Reading an antibody interface on FadM

An aspartate closes the chain of FadM, a long-chain acyl-CoA thioesterase from Pseudomonadota, placing a negative charge at one edge of the site studied here. The binder is an antibody Fv. Its structures and outcomes all come from computation, and nothing has been measured.

Target: MSSPLSQLDIDVRWRDLDANHHVNNAMYLSYLEEARVVWLNQIISDWKVTGGVPVLAAVQLNFRRPIGYPARVRARQFVRRLGRSSLTLGSTLSDANDESCVFADGEVVLVWADPIAGTSMPLPEALRKICEHAAD

Starting antibody: VH: QVQLKQSDAELVKPGASVKISCKASGYTSTSRKMHWVKQKPEQGLDWIGYIRLDSGSTKYNEKFKDKVTLTADKSSSTASMHLNSLTSEDSAVYFCKRNDGAEIYWGQGTTLTVSS VL: DILMTQSHKFMSTSVGDRVSITCKASQDVTNAVAWYQQKPGRSPKVLIYSASIRGTGVPDRFTGSGSGTDFTLTISNVQSEDLTDYFCQQEFDSPLTFGVGTKLELK

Co-folded model of the target and the binder:
């Protein structure tokens, strides 16, 4: 894997846990979503002018280890495929203090879509530039 | 670990041409861009352009378009920068720089001195 | 061309202090900003890329922040080896321009 496009460290909260004192698996997706949103907001300065919205079209995630509490989780994303209207991001969750401790890995597929028409549209140009540079 | 090794310092006369080389090791992908940067003493850094090691395709800062020609040898993972019609304004340290994804590596620099 | 402005050419500090070096882009460059450290006679070394991600082997005391046009490199607990030059660069659009640098000096 190349260097990440996106990295966000997230402190696990008590309410993220299930009855077994581990982070609920659904929260893994929430951590990855937060990292993705923070990253996209750094790239897209005005969502109204850019047009379209990213739609999560597919997720594949391998749950490697449980996340305990307290913990700090490092969410990272990488370009895997760049299409006209789609972006496939490799994704990892690891321990912020020990990157060899991987909690989950996988990928997500985003598709840019017109929310009214429900049809796909091209990636925003700024996003394409960033992803092409990183995929280099 | 990626390393960029540049050719030795050069002392040349005005009007001459020179070739500065940069060899990548520790990572063999040829799809990456090799960037070139100029630094004059007590001045900032100027981006010169890049060349893709796999295809030889280039992009130049318009400021350097008539001064610089970039070439690449894929088999040796070596990029070269050719400077023509040298003047004292070309005296500088020249760096190669390579991004591996978003991670960034710099060569050690090659000092070019143009003196009459 | 996108102009990268570092407002202070020199900044004074003491070992152990916290200092913030700023860089302003003349237009939106998303998060495509890198920060470099350069010691006299040496090549630049990446500290931060993509505005906030530390390069490999870079100490935790270096942090980057910002997006769009305003970017900050923060050095917490300044060490004597940190008293050197710092440059920002935008990698969003060609030519990939640099700031003129900020020299961090002992107070």
């Amino acid at each position: 894997m190349s260097s990440p496009l996106s990295q966000l460290d997230i402190d696990v909260r008590w309410r993220d846990l299930d009855a077994n004192h581990h982070v609920n698996n659904a929260m893994y997706l929430s951590y990855l979503e937060e990292a993705r949103v923070v990253w996209l907001n750094q790239i897209i300065s005005d969502w109204k002018v850019t047009g379209g919205v990213p739609v999560l079209a597919a997720v594949q995630l391998n749950f490697r280890r449980p996340i305990g509490y307290p913990a700090r989780v490092r969410a990272r994303q990488f370009v895997r495929r760049l299409g006209r209207s789609s972006l496939t991001l490799g994704s990892t969750l690891s321990d912020a203090n020990d990157e060899s401790c991987v909690f989950a890995d996988g990928e997500v597929v985003l598709v840019w879509a017109d929310p009214i028409a429900g049809t796909s549209m091209p990636l925003p140009e700024a996003l394409r530039k960033i992803c092409e540079h990183a995929a280099d | 670990q990626v390393q960029l090794k540049q050719s030795d310092a050069e002392l040349v006369k005005p009007g001459a041409s020179v070739k500065i080389s940069c060899k990548a090791s520790g990572y063999t992908s040829t799809s990456r861009k090799m960037h070139w940067v100029k630094q004059k003493p007590e001045q900032g850094l100027d981006w010169i352009g890049y060349i893709r090691l796999d295809s030889g395709s280039t992009k130049y800062n318009e400021k350097f378009k008539d001064k610089v020609t970039l070439t690449a040898d894929k088999s040796s993972s070596t990029a070269s920068m050719h400077l023509n019609s040298l003047t004292s304004e070309d005296s500088a340290v020249y760096f190669c720089k390579r991004n591996d994804g978003a991670e960034i590596y710099w060569g050690q620099g090659t000092t070019l001195t143009v003196s009459s | 061309d996108i102009l990268m402005t570092q407002s202070h050419k020199f900044m004074s500090t003491s070992v152990g202090d916290r200092v913030s070096i700023t860089c302003k882009a003349s237009q939106d460059v998303t998060n495509a900003v890198a920060w470099y450290q350069q010691k006299p006679g040496r090549s630049p070394k990446v500290l931060i890329y993509s505005a906030s991600i530390r390069g490999t082997g870079v100490p935790d005391r270096f942090t980057g922040s910002g997006s769009g046009t305003d970017f900050t490199l923060t050095i917490s607990n300044v060490q004597s080896e940190d008293l050197t030059d710092y440059f920002c660069q935008q990698e969003f659009d060609s030519p990939l321009t640099f700031g003129v640098g900020t020299k961090l000096e002992l107070k």

Numbering runs sequentially along each chain. Residues marked heavy or light are the antibody's, and all others are the target's.

At the outset, heavy Lys33 and heavy Arg52 form salt bridges with that aspartate, Asp136. The heavy CDR3 loop meets Ser3, light CDR1 lies along Gln42, Ile43 and Ser45, and light CDR3 reaches Ala126 and Lys129. Each design mutates the incumbent, the best design so far, and is compared with it.

What do heavy D100G, heavy A102S and light I53Y do together?

Result: The design ranks far worse. It has no reliable pose, so only the former contacts are known. In CDR3, heavy Asp100 makes a backbone hydrogen bond to Ser3 and heavy Ala102 grazes Ser3 and Pro4. In CDR2, light Ile53 rests against Pro4, Ser6 and Gln7, where tyrosine may be too bulky.

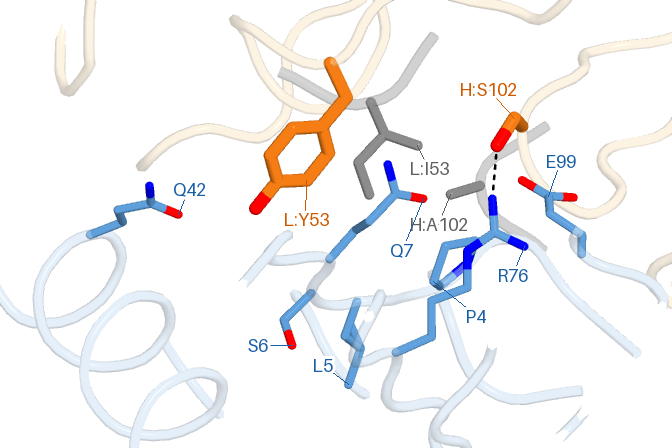
Light I53Y and heavy A102S near Pro4, Ser6 and Gln7, with old side chains gray, new ones orange and target residues blue. Each close-up shows one of several predicted models, with close polar atoms joined by dashes; the text follows the consensus of the predictions, so the two can differ.

How does heavy E103P fare with light D28G and light A32K?

Result: The trio is predicted to destabilize the complex greatly, and its placement is uncertain. Proline constrains the backbone through which heavy Glu103 bonds to Ser3. Glycine cannot reproduce the side chain of light Asp28, which bonds to Ser45, and lysine brings charge near the nonpolar Ile130. Any of these could contribute.

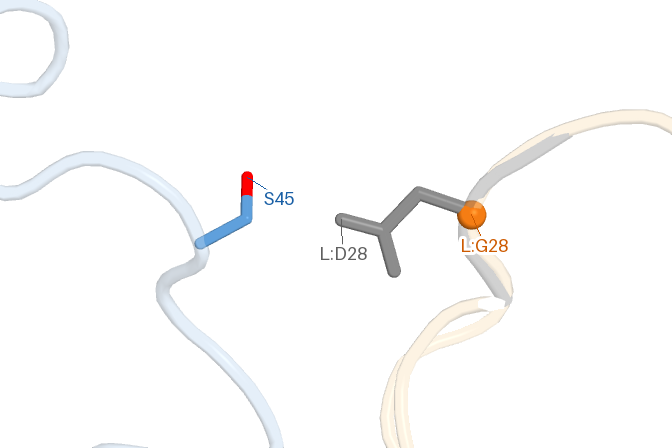
Light D28G beside Ser45, laid onto the incumbent's pose.

What follows from heavy K33R and heavy G101E?

Result: This pair ranks far worse, with no dependable pose. Arginine preserves the charge that heavy Lys33 offers Asp136. Glutamate is the more drastic substitution, adding bulk and charge where heavy Gly101 skims Ser3 and Ala134, though the effects cannot be separated.

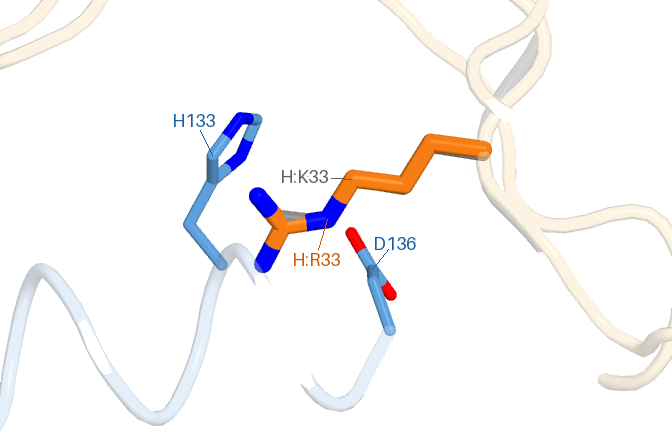
Heavy K33R near His133 and Asp136, laid onto the incumbent's pose.

And heavy G101M with light T30L?

Result: These are computed to be highly unfavorable, leaving the docking unresolved. Light Thr30 nestles against Ile43 and Ile130, which should suit leucine chemically, if not in shape. Heavy position 101 may have little room for a side chain, even an uncharged one.

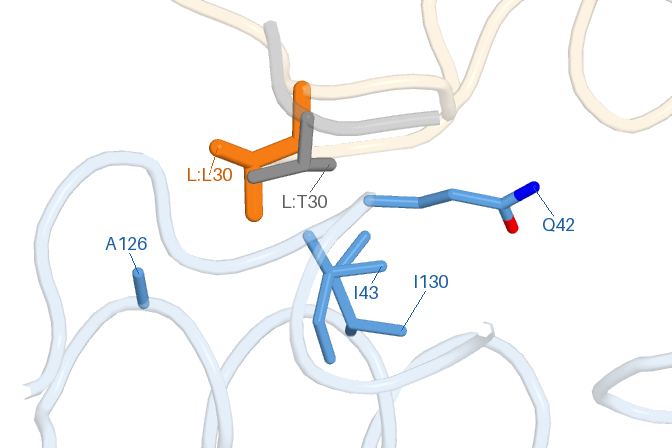
Light T30L with Gln42, Ile43, Ala126 and Ile130.

How do heavy S31A and light E91Q compare?

Result: The design ranks worse and lacks a trustworthy pose. Heavy Ser31 only brushes Asp136, as light Glu91 does His133. Such faint contacts do not explain the decline.

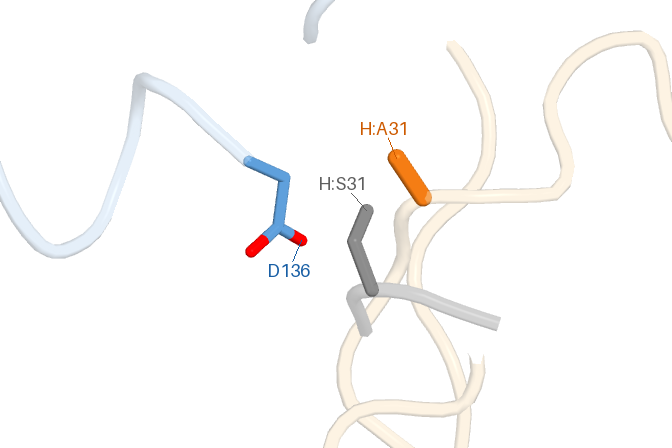
Heavy S31A next to Asp136.

What about light D28L with light Y49H?

Result: A large destabilization is predicted, with no clear binding geometry. Leucine cannot make the hydrogen bond from light Asp28 to Ser45. In the framework, histidine offers a smaller, more polar ring than light Tyr49, which leans on Ser3.

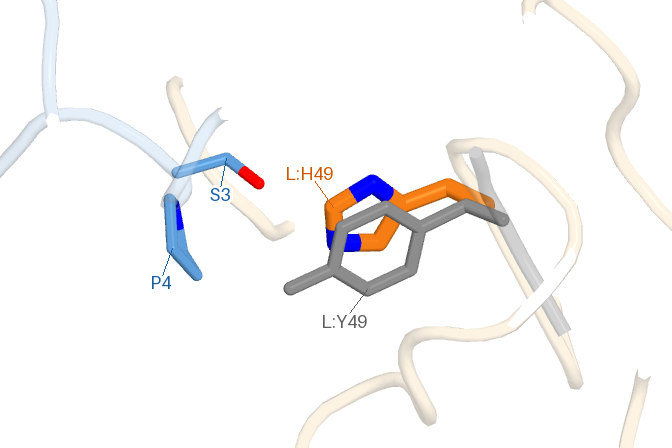
Light Y49H by Ser3 and Pro4.

Where do heavy K33E and heavy G101D lead?

Result: They rank far worse, and the pose is again undetermined. The salt bridge from heavy Lys33 to Asp136 would give way to likely repulsion, while heavy position 101 gains a charged side chain close to the target.

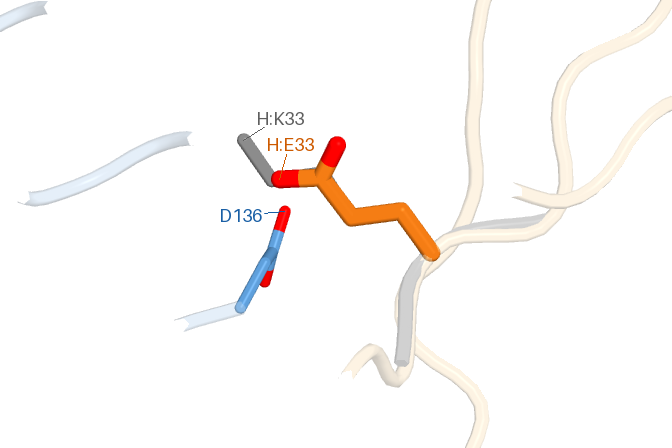
Heavy K33E facing Asp136, laid onto the incumbent's pose.

What happens with light D28E and light N31M?

Result: The combination is computed to be unfavorable and cannot be placed with confidence. Light Asn31 both touches and hydrogen-bonds to Gln42, and methionine lacks its amide. Glutamate keeps the charge of light Asp28 but may overreach Ser45.

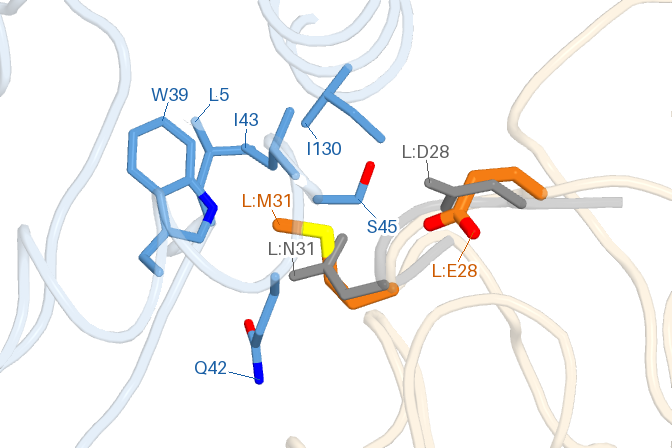
Light N31M and light D28E near Gln42, Ile43 and Ser45.

What is the effect of heavy D100G, light D28Y and light Y49F?

Result: The design ranks better and becomes the incumbent. Light Tyr28 trades the hydrogen bond to Ser45 for packing against it, and bonds to the backbone of Gln42 and Ile43. Light Phe49 covers Pro4 as well as Ser3. Heavy Gly100 gives up the Ser3 bond, but neighboring heavy Gly101 gains a backbone bond to Met1. Light Ala32 settles against Ile130, while heavy Lys33 stops packing against Asp136. The tyrosine's combination of ring and hydroxyl plausibly helps, but no mutation is isolated.

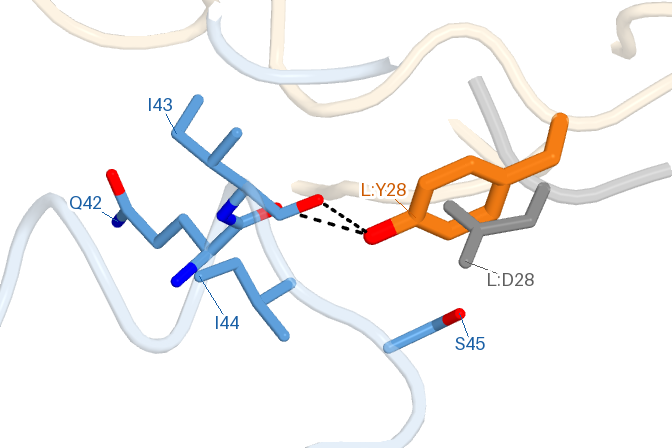
Light D28Y alongside Gln42, Ile43, Ile44 and Ser45.

How does this incumbent respond to heavy K33R and heavy A102L?

Result: The pair is predicted to stabilize the complex, and both carry forward. Heavy Leu102 presses against Pro4 and Arg76, which alanine scarcely reaches. Heavy Arg33 only grazes Glu132 and His133, losing lysine's bond to the Glu132 backbone. Light-chain contacts with Ile43, Ile130 and Ser3 also thin out, so the added nonpolar bulk is the likelier benefit. Arginine's acceptability here casts more suspicion on heavy G101E in the earlier pairing.

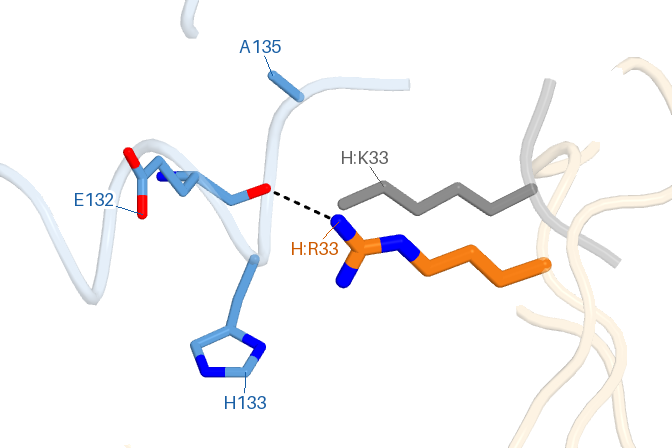
Heavy K33R near Glu132, His133 and Ala135.

What comes of light T30I and light E91L?

Result: The design ranks worse. Light Ile30 touches Gln42 and Ile130 in addition to Ile43, and light Leu91 remains marginal to His133. Despite other new contacts, light Asn31 loses its bond and packing with Gln42, and light Tyr28 leaves Ser45. The larger residue may be displacing its loop neighbors.

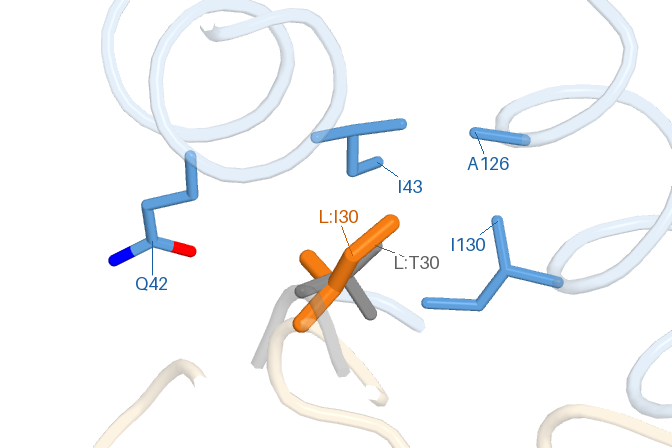
Light T30I among Gln42, Ile43, Ala126 and Ile130.

How do heavy L102T and light Y28E perform?

Result: They are computed to be unfavorable. The shorter heavy Thr102 keeps Pro4 but loses Arg76. Light Glu28 makes no lasting contact where tyrosine engages Gln42 and Ser45, and light Asn31 and light Ser67 stop packing against Gln42. New heavy-chain hydrogen bonds to Ser3 and Asp136 apparently do not compensate.

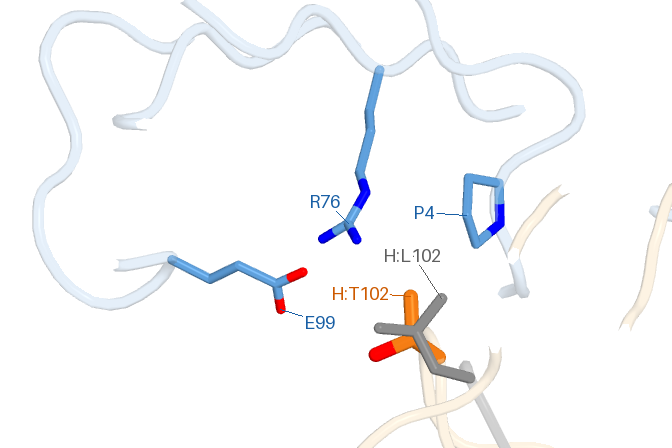
Heavy L102T with Pro4, Arg76 and Glu99.

What do heavy L102F and light S50T bring?

Result: This design ranks better and takes over as incumbent. Heavy Phe102 retains Pro4 and Arg76 and adds Met1. A flat ring suits proline, methionine and arginine's long side chain. Light Thr50, like the serine it replaces, only skims Pro4 and Leu5, so phenylalanine is the more probable contributor.

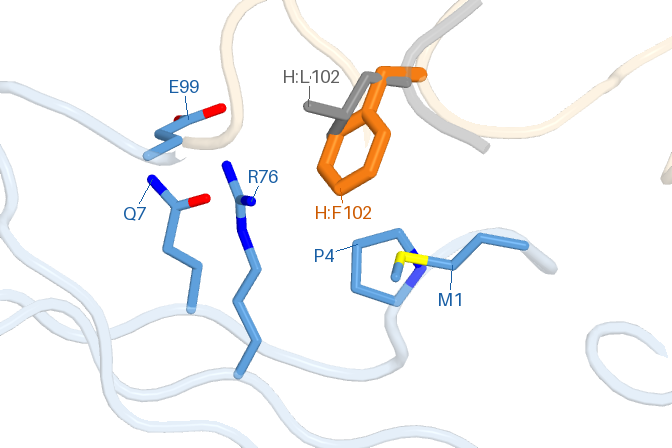
Heavy L102F near Met1, Pro4 and Arg76.

What if light Y28L is paired with light T30S?

Result: The complex is predicted to be strongly destabilized. Light Leu28 still meets Ser45 but loses tyrosine's packing on Gln42 and its bonds to the Asn41 and Gln42 backbone. Light Ser30 keeps Ile43 and adds Ile130, while heavy Ser29 stops packing against Met1. The contacts point mainly to the missing tyrosine.

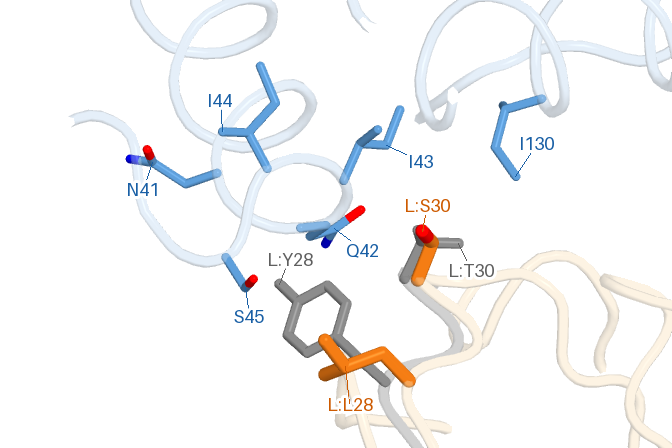
Light T30S and light Y28L with Asn41, Gln42, Ile43, Ser45 and Ile130.

What about heavy F102Y, light F92S and light D93E?

Result: The design ranks far worse, with no credible pose. Serine removes the ring that light Phe92 lays across Ala126, Lys129 and Ile130. Glutamate lengthens the side chain that light Asp93 uses to pair with Lys129, and tyrosine adds a hydroxyl near Met1, Pro4 and Arg76. Losing the ring seems costliest, but that is an inference.

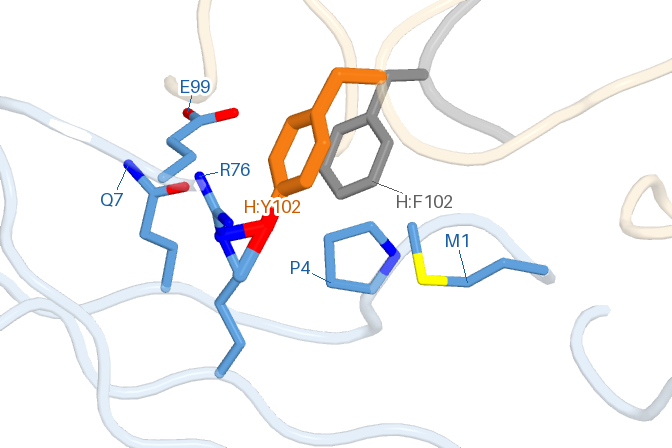
Heavy F102Y beside Met1, Pro4 and Arg76.

The best design overall carries heavy K33R, D100G and A102F with light D28Y, Y49F and S50T. It ranks far better than the start, and its interface is predicted with confidence.

Final antibody: VH: QVQLKQSDAELVKPGASVKISCKASGYTSTSRRMHWVKQKPEQGLDWIGYIRLDSGSTKYNEKFKDKVTLTADKSSSTASMHLNSLTSEDSAVYFCKRNGGFEIYWGQGTTLTVSS VL: DILMTQSHKFMSTSVGDRVSITCKASQYVTNAVAWYQQKPGRSPKVLIFTASIRGTGVPDRFTGSGSGTDFTLTISNVQSEDLTDYFCQQEFDSPLTFGVGTKLELK

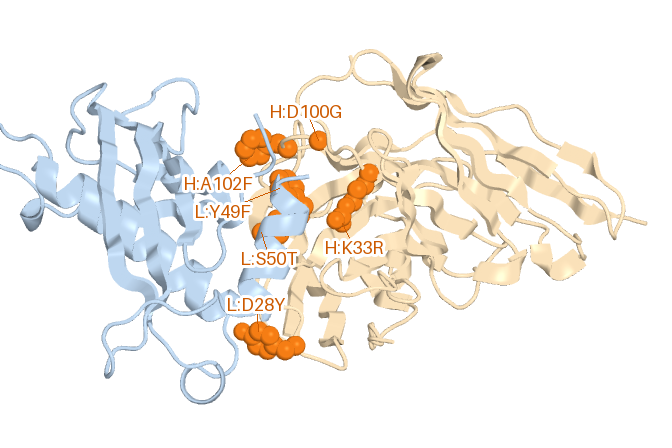
The final complex, with the target pale blue, the antibody pale orange and side chains that differ from the start as orange spheres.

What does FadM want from a binder? The predictions favor a large nonpolar residue, especially phenylalanine, at heavy 102 against Met1, Pro4 and Arg76, and tyrosine at light 28, where it packs against Gln42 and Ser45 while bonding to target backbone. Around these, the best model uses heavy Arg33 and heavy Arg52 to pair with Asp136, light Asp93 to pair with Lys129, and the amide of light Asn31 to bond with Gln42. Light Phe49 and light Ile53 cover Pro4, light Thr30 meets Ile43, and light Phe92 spans Ala126, Lys129 and Ile130.

The predictions disfavor designs that replace heavy Gly101 with a bulky or acidic residue, put an acid opposite Asp136, alter light Thr30, or remove the rings at light 28 and 92. Because every design changes several residues, these preferences are firmer for the combinations than for any single position.